User: How can a nanobody cover a site that mixes exposed hydrophobic side chains, strand backbone and scattered charges? The target is an acyl dehydratase from Stappia sp., possibly a single domain of it.

Target sequence: MTKPGTDWTPLGETRLDTGFARVSQFARALGQEERNAVPATFAATILSDPALTGPVLALAQARGAAVVHQAQEFRYHRDLKPDMRYEVKLEWLQEPGREDRVAVRGLVRDETGDLLQEFRADIVFFENRGTHDGTGAQG

Starting nanobody (VHH): QVQLVESGGGLVQPGGSLRLSCAASRSIDDFFIVGWYRQAPGKERESVASHGINGFIAYADSVKGRFTISRDNAKNTVYLQMNSLKPEDTAVYYCTTISLRSLRRSWGQGTQVTVSS

Predicted starting complex, target first:
Amino acid sequence: MTKPGTDWTPLGETRLDTGFARVSQFARALGQEERNAVPATFAATILSDPALTGPVLALAQARGAAVVHQAQEFRYHRDLKPDMRYEVKLEWLQEPGREDRVAVRGLVRDETGDLLQEFRADIVFFENRGTHDGTGAQG
Amino acid sequence: QVQLVESGGGLVQPGGSLRLSCAASRSIDDFFIVGWYRQAPGKERESVASHGINGFIAYADSVKGRFTISRDNAKNTVYLQMNSLKPEDTAVYYCTTISLRSLRRSWGQGTQVTVSS
């Protein structure tokens, strides 16, 4: 069996649209007025994309747990250009024996398949003791 | 402790089709993710297709437009329809699941797919 670090599981796909309306709205929300370039942090909007949040919330609901976004990390290889629709692959990872947490990552690629940006979000689940009985989870 | 049994592998000519099946010993609704991986000789195991609990579906770029993952909840079965098969698709194909409650991954034993003229 290969090392767990090579076993990122595809979670879904979405797109990152750097069209003028979307970029302008994001820049304005950050208090920025420059519209000639895509803000460096624009890919962070994926963290609220239903393609990512939907599966995470479904998992939390099924486990009777609260969700904590513990950490995030972004790596910027190349800038995003305006007026593009980038493919975003979403993946998730859990190491065996770490049932209380997962990592989700997003990979932003251009049409040629070159990786432009990537991020990782670390998420921890806390089970509510008052809603879970009859199992070993209370130990 | 979910058991996964794959079937439908075999020998097929380039351009042909196969449908892989994965019968699960538990309800498909118990899984956060179901999917298919493959491993060719001398290569690392790679994801082929996955189907998430909220209906999200992902495919490897090399199979997009040719392969389709689906599920039949009444039969507790996950399918991989493989069309326009190429020699590069030759591999052992594994069904895999991630439990919704435990987040544990389970693997089937694999089924061989060979695409050769």

Model: It has to bury the nonpolar surface without stranding polar groups. The target offers Pro55, Leu59 and Ala62 on a helical stretch, Pro10 and Trp92 on strands, and charged residues such as Glu13, Lys89 and Glu99. Both chains are numbered sequentially, without an antibody scheme. All structures and binding outcomes here are computed, and none has been checked by experiment.

User: With the starting nanobody as the current lead, what does Y59V do?

Model: Predicted affinity stays about the same. Binder Tyr59, in CDR2, only grazes target Glu13 and Lys89, and valine makes no lasting contact. Binder Tyr37 and Ser50 lose their hydrogen bonds to the target backbone, at no apparent net cost. The substitution is not kept.

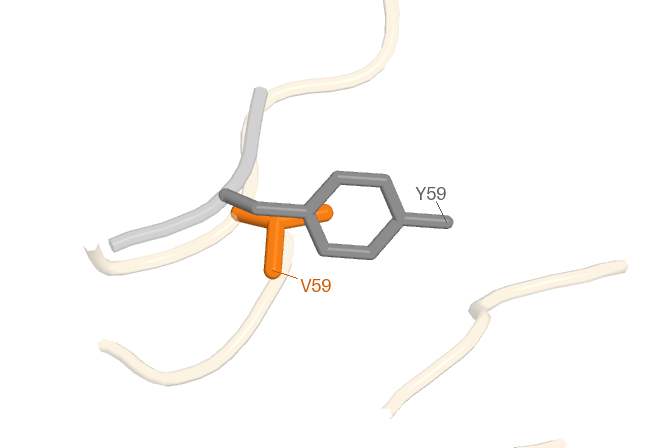
Y59V is shown with the old side chain gray and the new one orange; target residues, blue in close-ups, are too distant to appear here. These views use one predicted model apiece and draw its polar contacts as dashes; the text follows the consensus of the predictions, so the two can differ.

User: What about L103Y/R104S in CDR3?

Model: The pair is expected to hurt. In the current lead, Leu103 nestles among target Leu59, Arg63, Trp92 and Gln94, while binder Arg104 forms a salt bridge with target Glu99. This design enlarges one side chain and removes the other's charge, but it has no reliable bound model, and neither change can be blamed from this result alone.

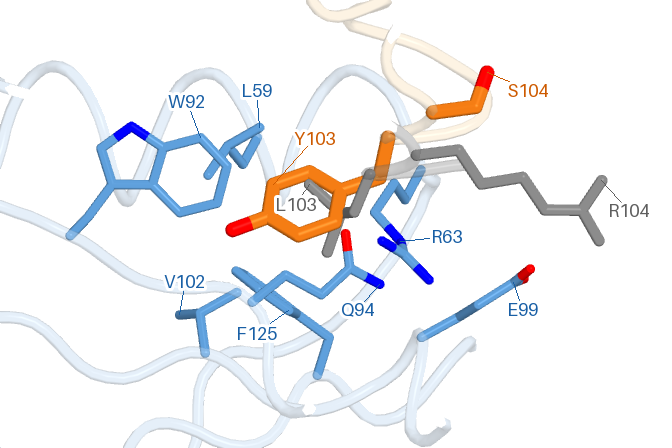
L103Y/R104S is shown with target Leu59, Arg63, Trp92, Gln94 and Glu99.

User: How does S50F fare?

Model: It is predicted to weaken binding. Ser50 in CDR2 rests against target Pro10 and hydrogen-bonds to its backbone. Phenylalanine cannot make that bond and may be too large to sit so near the strand, although its placement is too uncertain to confirm this.

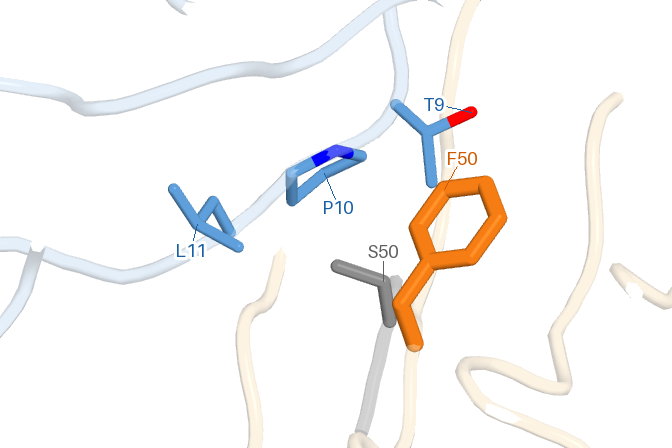
S50F appears beside target Thr9, Pro10 and Leu11.

User: And F32Y in CDR1?

Model: Predicted affinity falls. Binder Phe32 lies against target Pro55, Leu59 and Trp92, a largely nonpolar cluster. No dependable pose emerges with tyrosine. One plausible reason is that its hydroxyl would have to shed water without finding a hydrogen-bond partner.

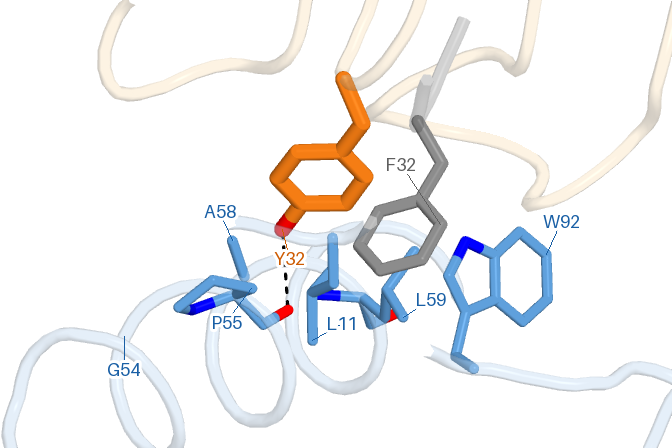
F32Y is shown among target Leu11, Pro55, Leu59 and Trp92.

User: What happens with R104Y?

Model: Expected binding is essentially unchanged, so the current lead stands. The salt bridge from binder Arg104 to target Glu99 disappears, and tyrosine finds no steady partner. Elsewhere, the backbone of binder Leu100 gains a hydrogen bond to target Arg63, and some packing is lost. The salt bridge seems dispensable, as charge pairs exposed to water often are.

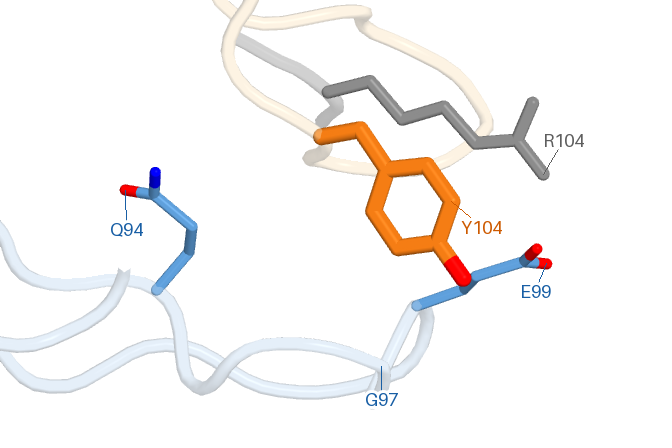
R104Y is drawn with target Gln94, Gly97 and Glu99.

User: What does A58L do in CDR2?

Model: This substitution is expected to hurt. Binder Ala58 sits against target Gly12, where the lack of a side chain allows a close approach. Leucine may hold the chains apart, though the design yields no trustworthy complex to inspect.

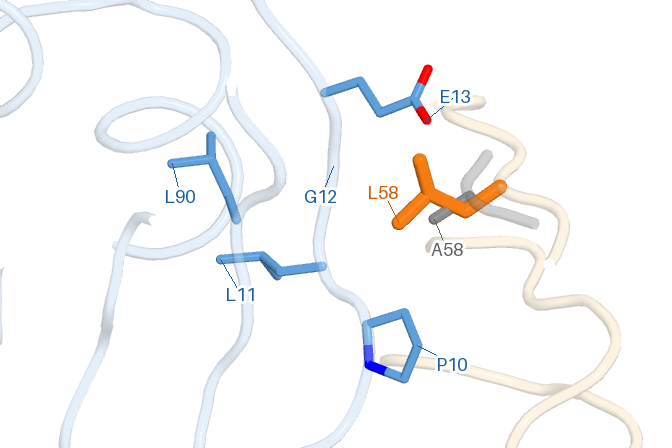
A58L appears with target Pro10, Leu11, Gly12, Glu13 and Leu90.

User: How does L103S compare with the current lead?

Model: Predicted affinity holds level, and the substitution is not carried forward. Unlike leucine, binder Ser103 hydrogen-bonds to target Arg63 and Gln94. It still touches target Trp92 but no longer reaches Leu59, and the binder's Ile33 and Tyr37 also lose contacts. The new polar interactions may offset those losses.

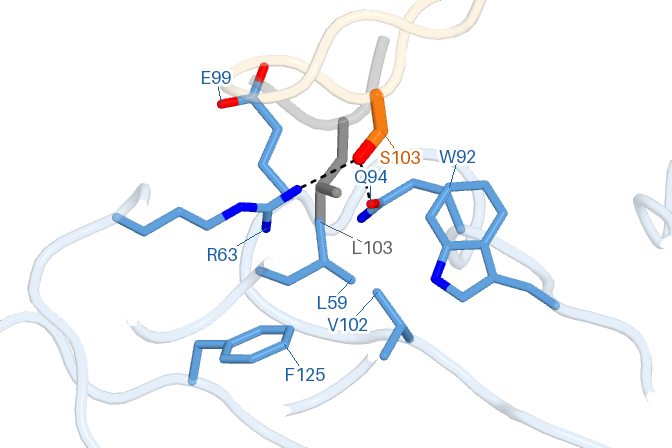
L103S is shown with target Leu59, Arg63, Trp92 and Gln94.

User: What about L100W?

Model: Binding is predicted to weaken. Leu100 in CDR3 leans on Leu59 and Ala62 of the target helix. Tryptophan is also hydrophobic, but its broad, rigid ring may not fit the same surface. The design cannot be placed with confidence, so that remains an inference.

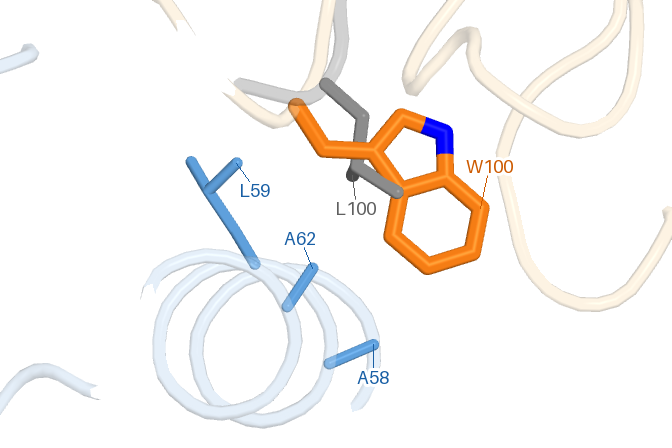
L100W is drawn beside target Ala58, Leu59 and Ala62.

User: And the combination F32Y/F56L?

Model: Predicted affinity falls, and no convincing pose is found. In the current lead, Phe32 meets the cluster around target Trp92, while Phe56 in CDR2 covers target Ala51 and Pro55. F32Y is unfavorable alone and could account for the result, so this design says little about F56L.

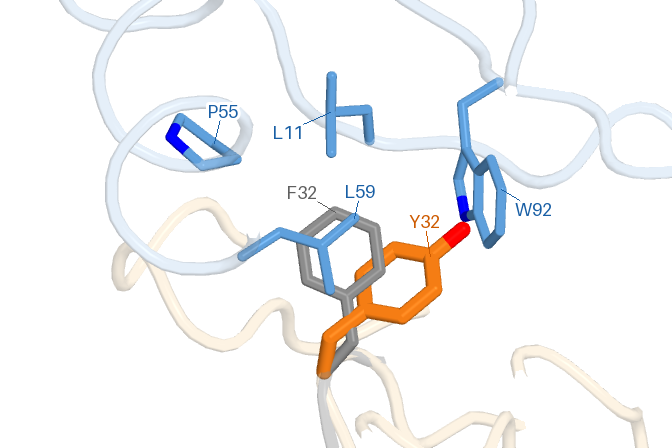
F32Y from this design is laid onto the earlier design's pose, with target Leu11, Pro55, Leu59 and Trp92.

User: What does L103Y do by itself?

Model: It is expected to hurt, even with binder Arg104 intact. The bound arrangement is uncertain, but the space that leucine occupies between target Leu59, Arg63, Trp92 and Gln94 also accepts serine. That points to tyrosine's size or shape more than its polarity.

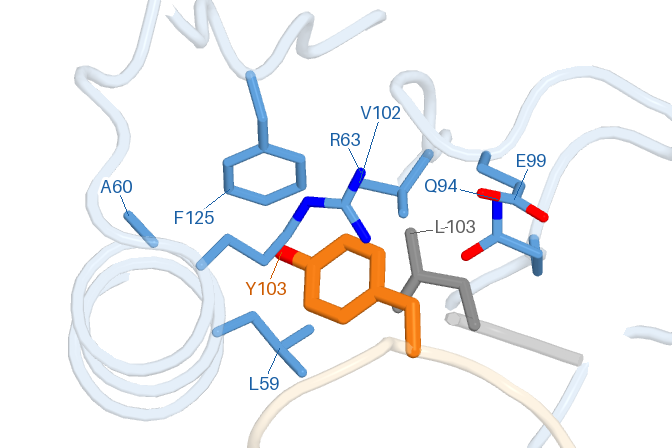
L103Y appears among target Leu59, Arg63, Gln94, Val102 and Phe125.

User: How about N54M/L103F?

Model: This design is predicted to weaken binding and gives no reliable pose. Methionine removes the amide through which Asn54 in CDR2 bonds to the backbone of target Gly54, and phenylalanine puts another ring at binder position 103. Crowding there would fit the tyrosine result, but either substitution could be responsible.

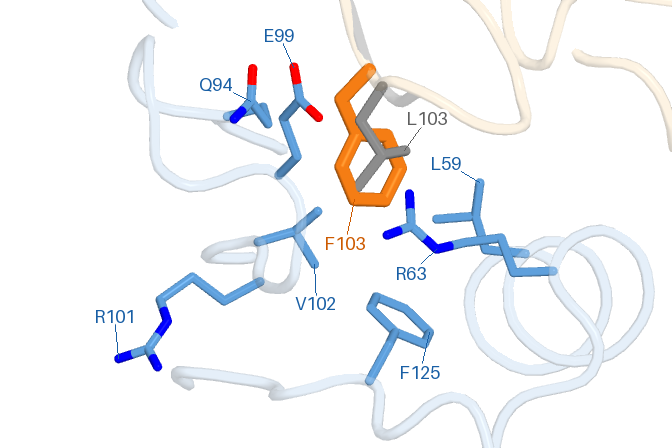
L103F is shown with target Leu59, Arg63, Gln94, Val102 and Phe125.

User: What follows from I98A in CDR3?

Model: Little changes in predicted affinity, so the starting sequence remains the current lead. Binder Ile98 touches target Thr9 and Trp92, whereas alanine keeps only Trp92. Binder Ile53 gains contact with target Ala58, while contacts with target Pro10 and Gly12 slip away. The full isoleucine side chain appears unnecessary.

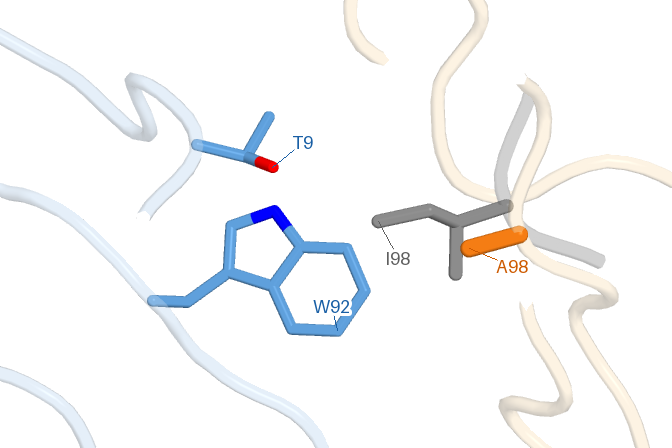
I98A is drawn with target Thr9 and Trp92.

User: What does F56L do by itself?

Model: It is predicted to strengthen binding, and this design becomes the current lead. Binder Leu56 keeps phenylalanine's contact with target Ala51 but trades target Pro55 for Gly12 on the strand. Binder Ile53 now meets target Ala58, while binder Tyr37 loses its bond to the backbone of target Trp8. The smaller side chain may settle more easily between helix and strand, a benefit hidden when it is paired with F32Y.

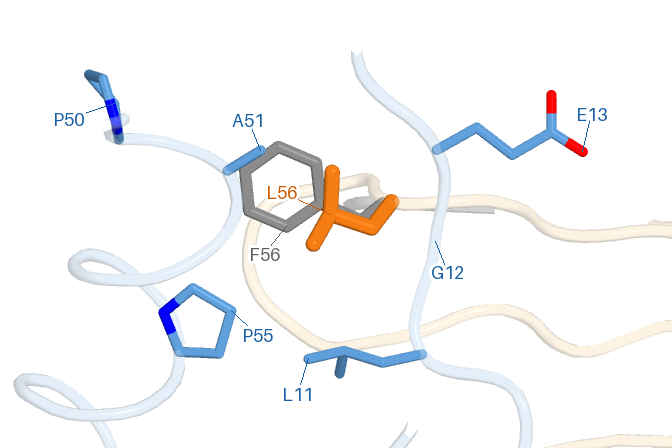
F56L appears with target Gly12, Glu13, Ala51 and Pro55.

User: On that background, what about I57P?

Model: Predicted affinity rises sharply, and the substitution joins F56L in the current lead. Direct contacts do not explain it, since isoleucine and proline alike only brush target Gly12 and Glu13.

The difference appears in the surrounding CDR2. Binder Gly52 and Leu56 form backbone-to-backbone hydrogen bonds with target Leu11 and Glu13, respectively, and the backbone of binder Tyr59 bonds to target Lys89. Proline restricts backbone rotation, so it may hold the loop in a shape suited to the target strand. The gain comes even though CDR3 loses the Arg101 bond to target Arg63 and the Arg104 salt bridge to target Glu99.

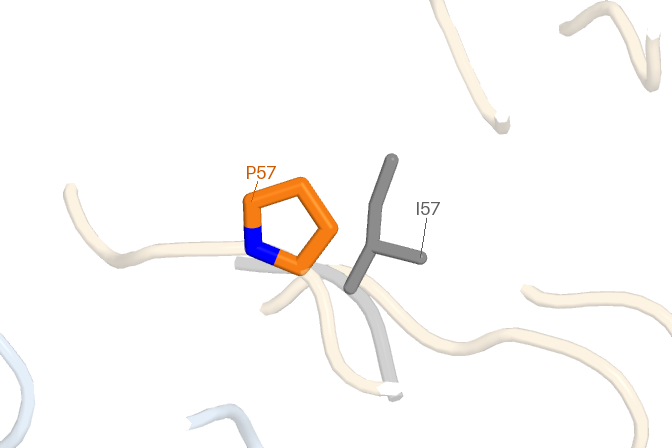
I57P is shown with no target residue near enough to be drawn.

User: How does D29S/G52P fare?

Model: The pair is expected to help, and both substitutions enter the current lead. Position 29 in CDR1 has no steady target contact as aspartate or serine. Binder Pro52 gives up glycine's backbone hydrogen bond but lays its ring against target Leu11, Gly12 and Pro55. Binder Ser50 gains a bond to the backbone of target Leu11, perhaps compensating. In CDR3, Leu100 adds contacts with target Ala58 and Arg63, while Leu103 leaves target Leu59 and Arg105 loses its bond to target Thr9.

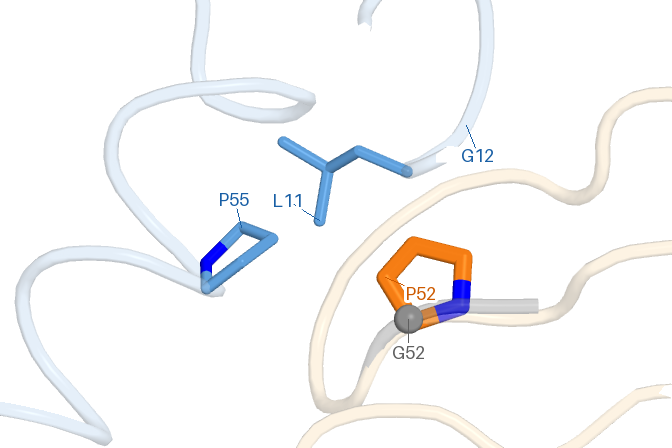
G52P is drawn with target Leu11, Gly12 and Pro55.

User: What happens with P52G, leaving binder Ser29 in place?

Model: Predicted affinity falls, so proline stays. Glycine recovers its backbone bond to target Leu11, but the ring's packing and the bond from binder Ser50 to that leucine both vanish. This isolates a contribution from Pro52, probably through packing and loop stiffness. D29S has no demonstrated benefit of its own.

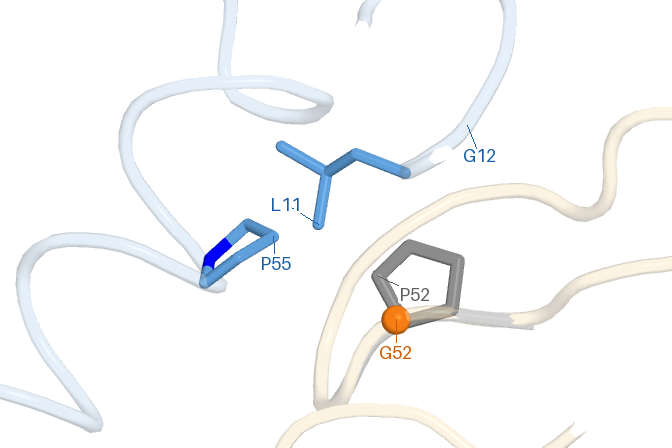
P52G is shown beside target Leu11, Gly12 and Pro55.

User: Which design comes out best overall?

Model: The one carrying D29S/G52P/F56L/I57P, whose predicted binding is far stronger than that of the starting nanobody and whose interface is modelled with confidence.

Final sequence: QVQLVESGGGLVQPGGSLRLSCAASRSISDFFIVGWYRQAPGKERESVASHPINGLPAYADSVKGRFTISRDNAKNTVYLQMNSLKPEDTAVYYCTTISLRSLRRSWGQGTQVTVSS

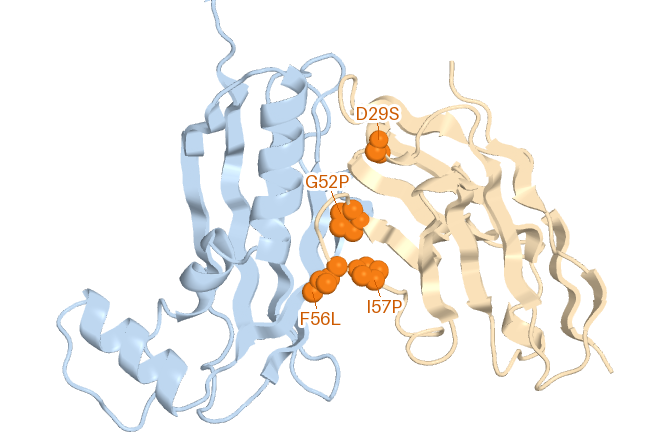
The whole final complex shows the target in pale blue and the binder in pale orange, with the side chains changed by D29S/G52P/F56L/I57P as orange spheres.

User: What does this target want from a binder?

Model: The predictions favor a compact, probably stiffened CDR2 fitted along the target strand from Pro10 to Glu13. On the binder, Pro57 seems to shape the loop, Pro52 supplies packing, Ser50 and the Leu56 backbone provide hydrogen bonds, and a small Ala58 allows a close approach.

Nonpolar binder residues cover the rest of the core: Phe32 and Ile33 meet target Leu11 and Trp92, and binder Leu100 lies along the helix. Framework Asp61 and Lys64 form salt bridges, though no substitution tests their worth. There is some latitude in CDR3, where Ala98, Ser103 and Tyr104 are each tolerated on the starting background.

The predictions disfavor extra bulk at binder positions 50, 58, 100 and 103, a hydroxyl on the Phe32 ring, and a return to glycine at 52. At this site they reward backbone fit and modestly sized side chains over larger hydrophobic ones.